The starting design is an 82-residue minibinder that lays a loop and its first helix across its target, a DUF1307 domain-containing protein from Erysipelotrichaceae, with its third helix lending support.

Target sequence: MKKKMVMFCMVLLLAACQGSAKDKNVSCEFDSGASGVTEKVDVTYDSDKKVKSLIVSQEAALADYLFEDYEVKELEQLYKDKYVNPNKKQEGLTFDISVDEKAKKLSVKVEVDTSKVSEADMTELGLNDFKKVDDLVKGLKANNYTCGKIK

Starting binder: NSAEEAEGGFRFSNREQLTLQGELALDKLEKDAEDNPEIKALLDEAIEALEAYANGEITYDQFKEKFDPLKAAVQAKRAAQQ

Predicted starting complex, target first:
Amino acid sequence: MKKKMVMFCMVLLLAACQGSAKDKNVSCEFDSGASGVTEKVDVTYDSDKKVKSLIVSQEAALADYLFEDYEVKELEQLYKDKYVNPNKKQEGLTFDISVDEKAKKLSVKVEVDTSKVSEADMTELGLNDFKKVDDLVKGLKANNYTCGKIK
Amino acid sequence: NSAEEAEGGFRFSNREQLTLQGELALDKLEKDAEDNPEIKALLDEAIEALEAYANGEITYDQFKEKFDPLKAAVQAKRAAQQ
């Protein structure tokens, strides 16, 4: 009897998820050109076009003179201090910040769980209209990103 | 060369990114200025140039015109102390 009840609950969960379980993706990219900054926003959205998650990435060229006076770990911590606000809880945001000395590059990745993140934190990231994929992509295009197609 | 600064949806624009790099570099050079009026004057000029860059008033290349002489003076000072 317990196995049948578990199967019945799993069937209900599967039926409830099938209407919205098939996630889709669109990417938007920005390249500053000669300034050496590139950005990418990878959007996961559901069949109702609701945004479920984002991966926001930035790569920035680092000047050679920084590596004359700073260790890689120092630079990583200084950038973490700039991106991660120690005085606020930033729920739904996961930061990955690294410095590549050979490539002279900063890499910042922010993973966004839209079920947890506040609108204030998204505004601080510059992503005010993030809840529906059409609105998010329209805003990014208005800011000179090039985006794929929404399906 | 002057590239248009990013207005994208991410936390720091390209201009803000390069400004932070300049700030980090200048912070490390403050010690070299403590007992050297020439380096102090060059440092003050580079700080003013970095603020002007951050505000969009000059290009990054124009900031570098002030930063590069400062670095050269600091390198010469450090070499003379060996």

Nothing here is measured in a lab: every structure and every outcome is a computed prediction.

In the binder's loop, Phe10 rests on the target's Val56, Tyr83, Val108 and Val110. In its first helix, Gln17 and Gln21 supply hydrogen bonds, while Leu20 and Leu24 lean on a target helix. Each mutant is built on the best design so far, called the template, and compared with it.

Would p.Ala3His make the binder better? Probably not; the prediction looks unchanged. Neither alanine nor histidine finds a lasting partner from this spot near the start of the binder's loop.

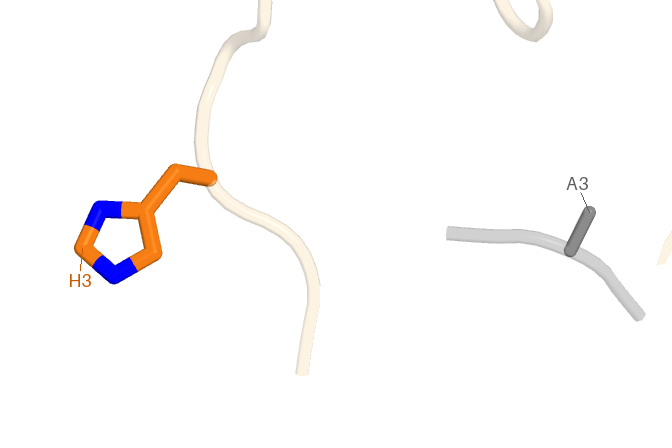
The p.Ala3His site, with the old side chain gray and the new one orange; target residues, blue in these close-ups, are too distant to appear here. Throughout, dashed lines are the polar contacts of just the one model drawn; the description keeps to bonds found in a majority of the models.

Is the p.Gln21Val mutant predicted to bind more poorly than the template? Yes, it is. The binder's Gln21 hydrogen-bonds to the target backbone at Ala61 and Ala63 and nestles against Leu62 and Leu66. The mutant cannot be placed reliably, but short, beta-branched valine plausibly lacks the reach and suits a helix less well.

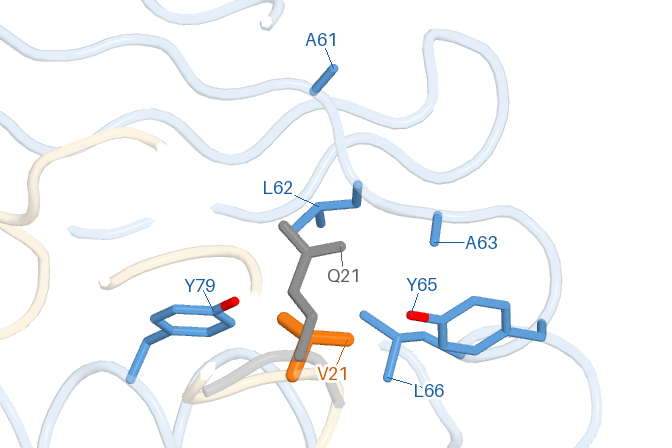
The p.Gln21Val substitution, overlaid on the template's pose near target Ala61, Leu62, Ala63 and Leu66.

If we make p.Arg11Pro and p.Gln21Met, do we lose affinity? No, predicted affinity is kept. In the loop, proline trades arginine's salt bridge to target Glu124 for contact with Val108. Methionine loses glutamine's hydrogen bonds but still meets target Leu62 and Leu66. A long, flexible side chain may be enough there, though the two substitutions could also offset each other.

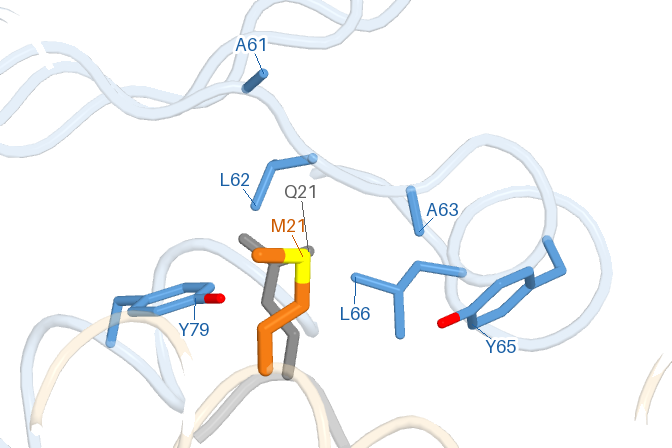
The p.Gln21Met substitution beside target Leu62, Tyr65 and Leu66.

Does pairing p.Gly8His with p.Asp27Phe cost us anything? Yes, predicted binding falls sharply. The binder's Gly8, in the loop, only grazes target Glu39, Asn143 and Tyr145, and its Asp27, in the first helix, only brushes target Tyr70. With no dependable placement for the mutant, these faint contacts leave the loss unexplained.

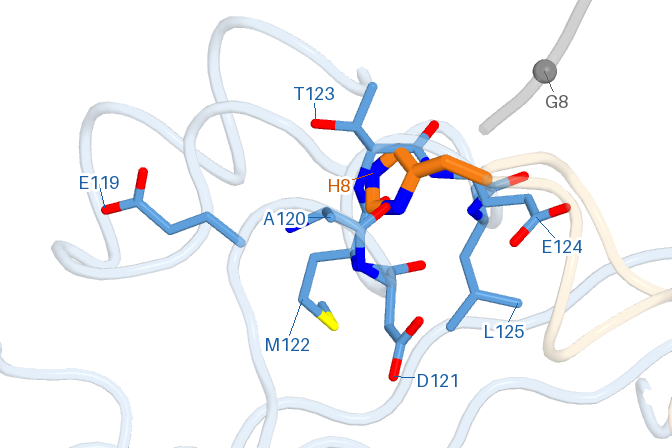
The p.Gly8His substitution, overlaid on the template's pose with target Glu119 through Leu125.

Is a mutant with p.Gln17Leu and p.Ala25Pro likely to gain or lose affinity? It is predicted to lose a great deal. Leucine cannot reproduce glutamine's hydrogen bonds to target Gln58 and Tyr79, and proline may disrupt the first helix where alanine sits against target Tyr65. Both are inferences, since the mutant's pose is uncertain and neither substitution is tried alone.

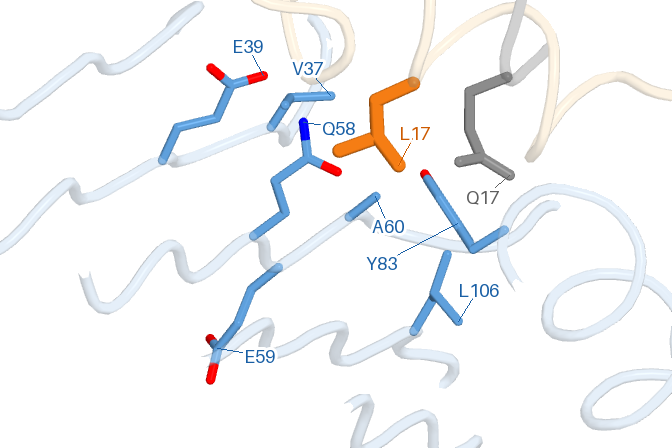
The p.Gln17Leu substitution among target Val37, Gln58, Ala60 and Leu106.

Would p.Gln17Trp count as affinity maturation? No, computed affinity stays flat. Tryptophan gives up the hydrogen bonds, keeps contact with target Ala60 and Tyr79, and reaches Val37 and Leu106. Elsewhere, the binder's Arg11 loses its salt bridge. Extra nonpolar contact may be making up for the polar losses.

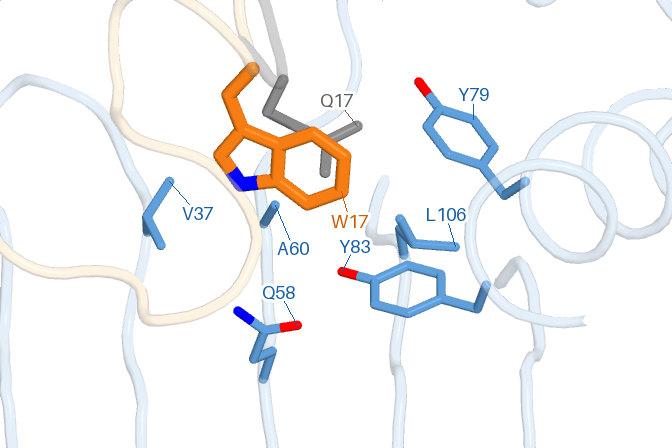
The p.Gln17Trp substitution with target Val37, Ala60, Tyr79 and Leu106.

Would p.Arg11Tyr with p.Gln21Val improve the binder? Probably not; it looks far worse in the prediction. Tyrosine cannot keep the salt bridge to target Glu124, and valine is already unfavorable alone. The larger drop suggests that tyrosine adds to the harm, but there is no trustworthy pose to show how.

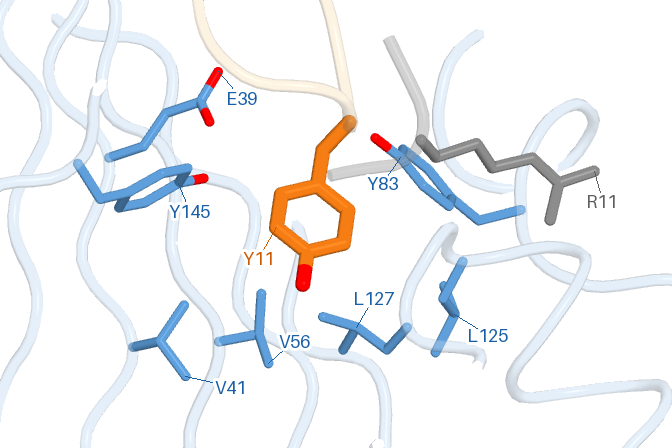
The p.Arg11Tyr substitution near target Glu39, Val56, Tyr83 and Leu125.

Should we expect weaker binding from p.Gln21Phe with p.Gly22Arg? Yes, the prediction is much weaker. Phenylalanine removes the hydrogen bonds to the target backbone, while arginine adds bulk and charge next door, where glycine just skims target Tyr65. Crowding is a reasonable guess, although the mutant finds no convincing position on the target.

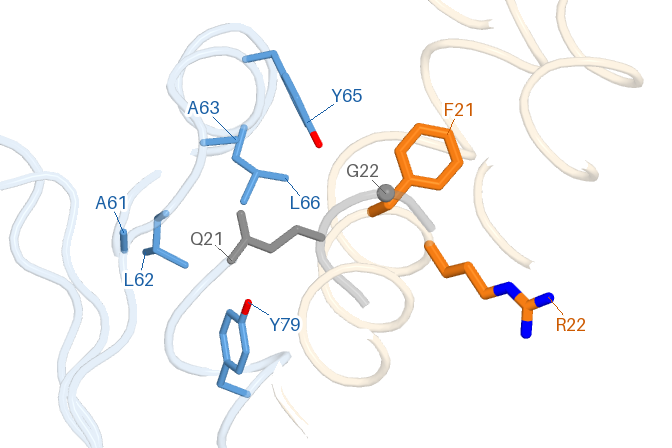
The p.Gln21Phe and p.Gly22Arg substitutions, overlaid on the template's pose by target Leu62, Tyr65 and Leu66.

Do we give up affinity with p.Asn14His and p.Lys64Tyr? No, modelled affinity holds. In the first helix, histidine keeps asparagine's contact with target Val37 and adds Ser32 and Ser35. In the third, tyrosine settles against target Tyr65, which lysine hardly reaches. The added contacts bring no clear benefit, and the starting design remains the template.

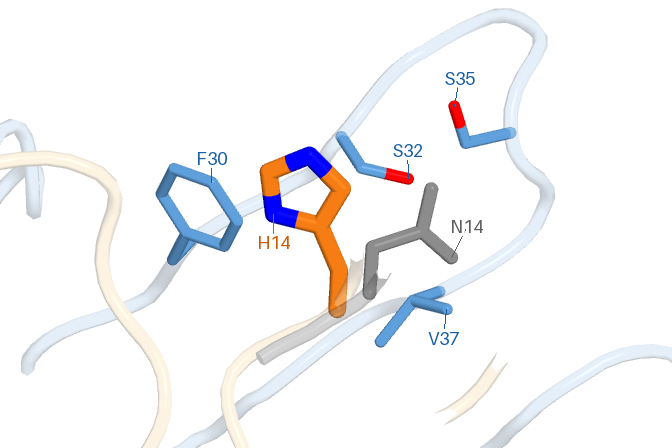
The p.Asn14His substitution beside target Phe30, Ser32, Ser35 and Val37.

Does p.Leu20Phe cost any binding? No, predicted binding improves. Leucine at this first-helix position touches target Tyr79 and Lys82; phenylalanine keeps both and extends to Leu78. The broader ring probably covers this face of the target helix more fully. This mutant becomes the template.

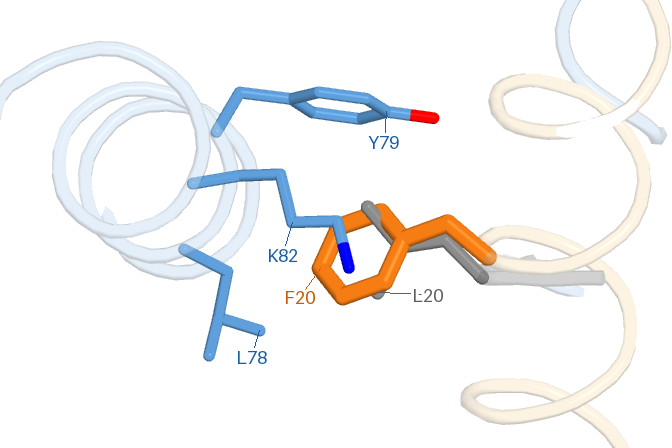
The p.Leu20Phe substitution against target Leu78, Tyr79 and Lys82.

Which way is affinity likely to move with p.Glu5Asp and p.Arg11Leu? It is predicted to rise. Binder position 5 has no persistent contact before or after. Arg11 lies against target Glu124 and Leu125, whereas leucine sits among Val56, Ser57, Gln58, Tyr83, Val108 and Val110, with its backbone hydrogen-bonded to Glu39. The loop has rearranged, giving Leu11 much of the patch that the binder's Phe10 holds in the starting design. That largely nonpolar fit could explain the gain, though neither substitution is isolated. Both carry forward.

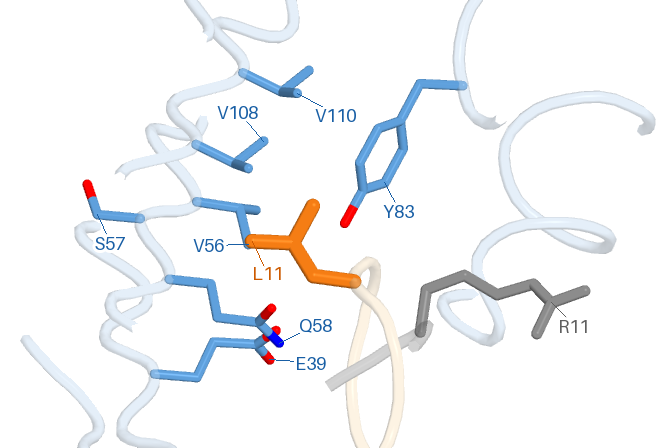
The p.Arg11Leu substitution, with the old binder overlaid on the new pose, among target Val56, Tyr83, Val108 and Val110.

Is p.Glu7Asn an affinity-maturing substitution? No, predicted affinity stays level. Glutamate has no regular partner at this loop position, while asparagine hydrogen-bonds to target Asn143. Such bonds often earn little because they replace bonds to water.

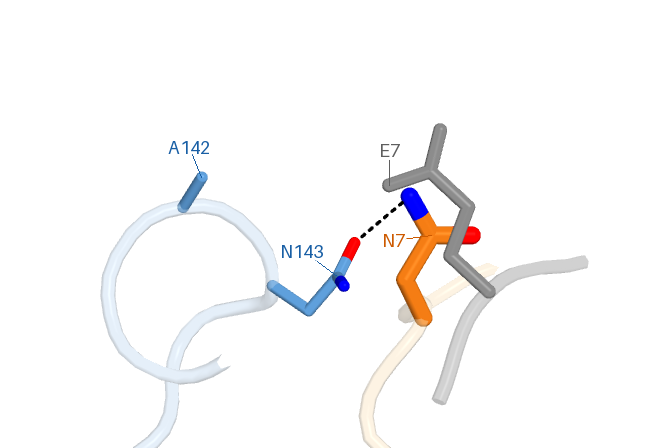
The p.Glu7Asn substitution next to target Ala142 and Asn143.

Would p.Gly9Ile give a better binder? Probably not; the computed result is about the same. Isoleucine reaches from the loop to target Gly126, Leu140, Asn143 and Tyr145, where glycine offers very little. However, the binder's Leu11 loses target Val56 and its Phe12 loses target Tyr79, so gains and losses may cancel.

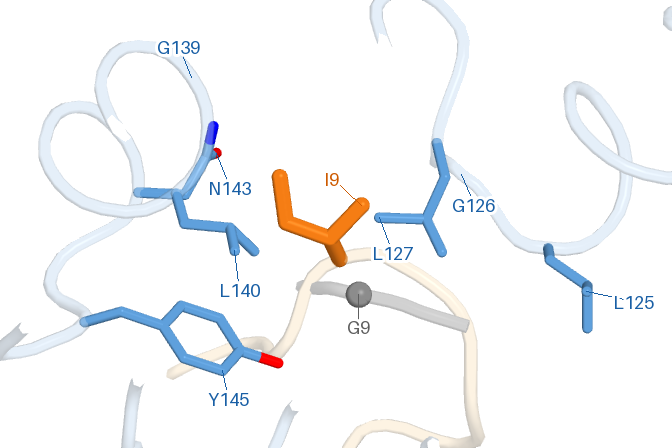
The p.Gly9Ile substitution with target Gly126, Leu140, Asn143 and Tyr145.

Is it true that p.Leu24Lys weakens predicted binding? No, it comes out comparable. Like leucine, lysine lies along target Tyr70 and Leu78 and keeps a backbone hydrogen bond to Tyr70. Its hydrocarbon stem presumably stands in for leucine on the first helix.

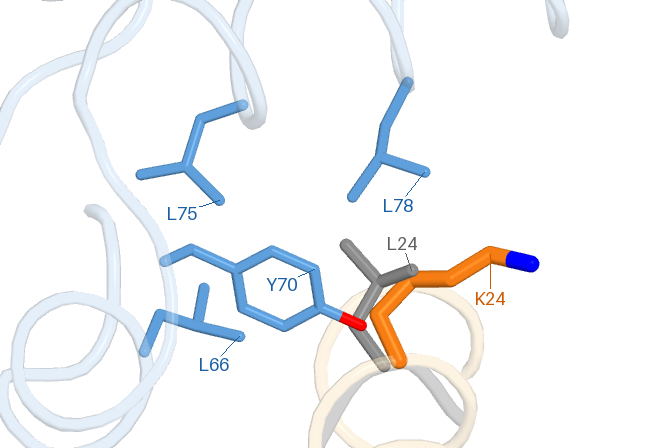
The p.Leu24Lys substitution among target Leu66, Tyr70, Leu75 and Leu78.

If we make p.Gly9Arg, does affinity fall? No, it is expected to hold. Glycine makes only glancing contact with target Glu39 and Tyr145, and arginine does no more with Glu39 and Leu125, so its charge appears to go unused.

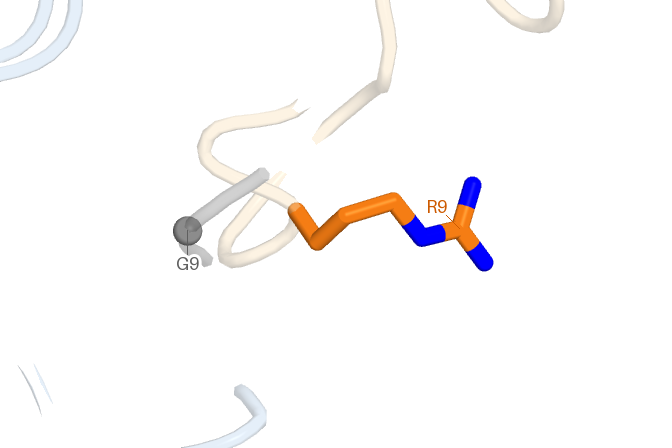
The p.Gly9Arg site, with the old binder overlaid on the new pose and no target residue near enough to draw.

Is there a price for p.Gly8Leu? No, modelled binding holds. Glycine has no stable contact in this template, while leucine meets target Phe30 and Val37. The loop seems to have room for a side chain here without needing one.

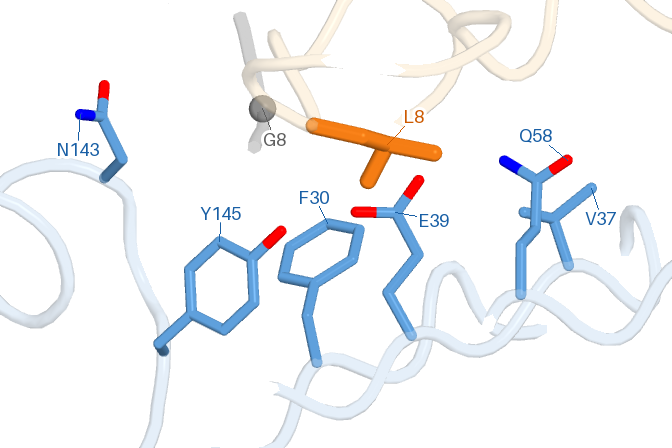
The p.Gly8Leu substitution near target Phe30, Val37 and Glu39.

Are p.Phe10Ile and p.Leu29Tyr together likely to gain or lose affinity? A gain is predicted. The binder's Phe10 now touches target Val56, Leu125 and Leu127. Isoleucine instead fits against Leu127, Leu140 and Tyr145, and its backbone hydrogen-bonds to Glu39 and Tyr145. In the binder's first helix, position 29 stays at the fringe, near target Asp69. A smaller side chain may let the loop seat more closely, but the credit belongs to the pair, and both join the template.

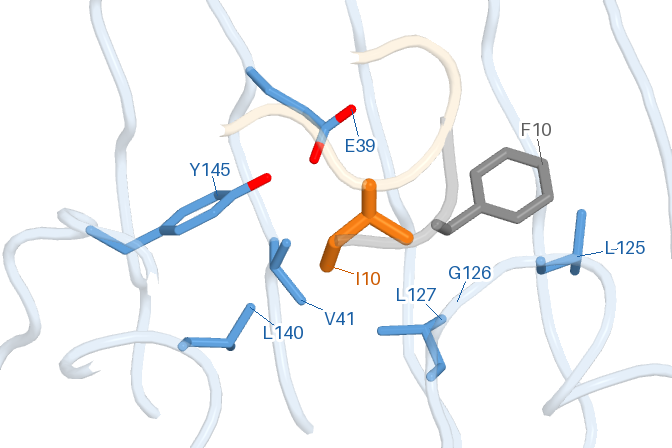
The p.Phe10Ile substitution among target Glu39, Leu127, Leu140 and Tyr145.

Would p.Asp27Asn mature the binder's affinity? No, the prediction stays flat. Both side chains merely brush target Tyr70, suggesting that the negative charge at this edge of the first helix matters little.

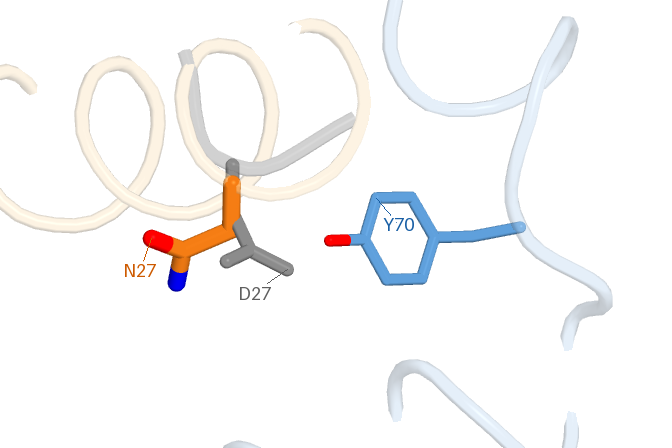
The p.Asp27Asn substitution beside target Tyr70.

Would p.Glu4Gln with p.Phe20Ile make the binder better? Probably not; predicted binding looks unchanged. Glutamine lets go of the loop's contact with target Ser35, and isoleucine keeps target Tyr79 and Lys82 but misses Leu78. The contacts do not explain why this costs nothing, and the result cautions against treating Leu78 contact as the whole reason for phenylalanine's earlier gain.

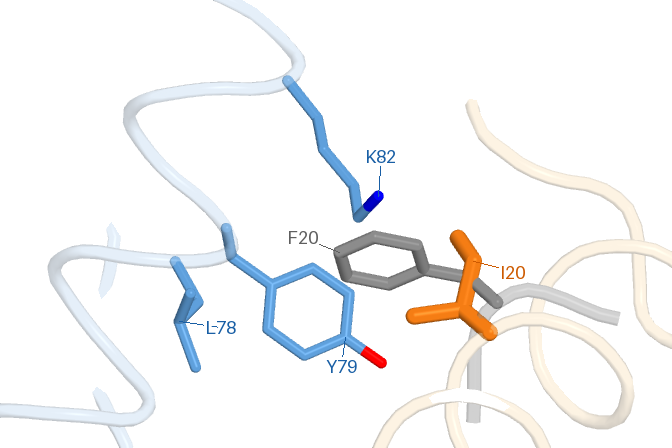
The p.Phe20Ile substitution with target Leu78, Tyr79 and Lys82.

The best design overall carries p.Glu5Asp, p.Phe10Ile, p.Arg11Leu, p.Leu20Phe and p.Leu29Tyr. It is predicted to be far better than the starting design, and its interface is modelled with confidence.

Final binder: NSAEDAEGGILFSNREQLTFQGELALDKYEKDAEDNPEIKALLDEAIEALEAYANGEITYDQFKEKFDPLKAAVQAKRAAQQ

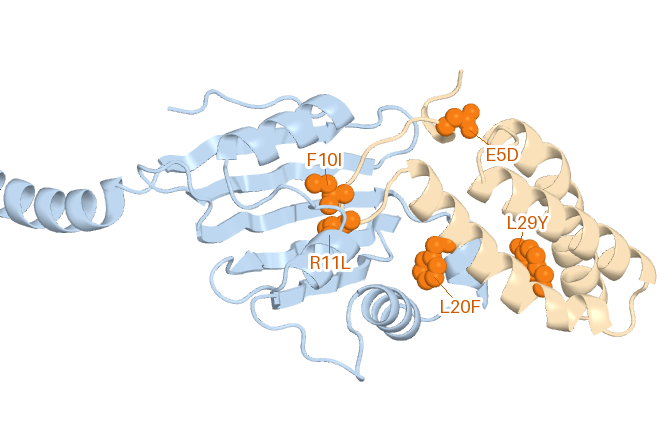
The whole final complex, with the target pale blue, the binder pale orange and side chains that differ from the start as orange spheres.

For this target, the predictions favor a binder loop with aliphatic side chains at positions 10 and 11, followed by Phe12. Ile10 faces target Leu127, Leu140 and Tyr145, while Leu11 covers the patch around target Val56, Tyr83, Val108 and Val110. The backbone of this stretch hydrogen-bonds to target Glu39, Gln58, Tyr83 and Tyr145.

In the first helix, they favor phenylalanine over leucine at position 20, with isoleucine comparable in a double mutant. Position 17 accepts hydrogen-bonding glutamine or broad tryptophan, position 21 suits glutamine and apparently methionine, and position 24 takes leucine or lysine. The binder's Lys28 and Arg78 pair with target Glu74 and Asp69, and its Phe67 rests on target Tyr65, though none of these is varied.

The predictions argue against valine at position 21. They also disfavor four pairings whose members cannot be blamed separately: Pro25 with Leu17, Phe21 with Arg22, His8 with Phe27, and Tyr11 added to the already harmful Val21. Extra contacts around the rim bring little, so the fit of the central loop and first helix deserves attention first.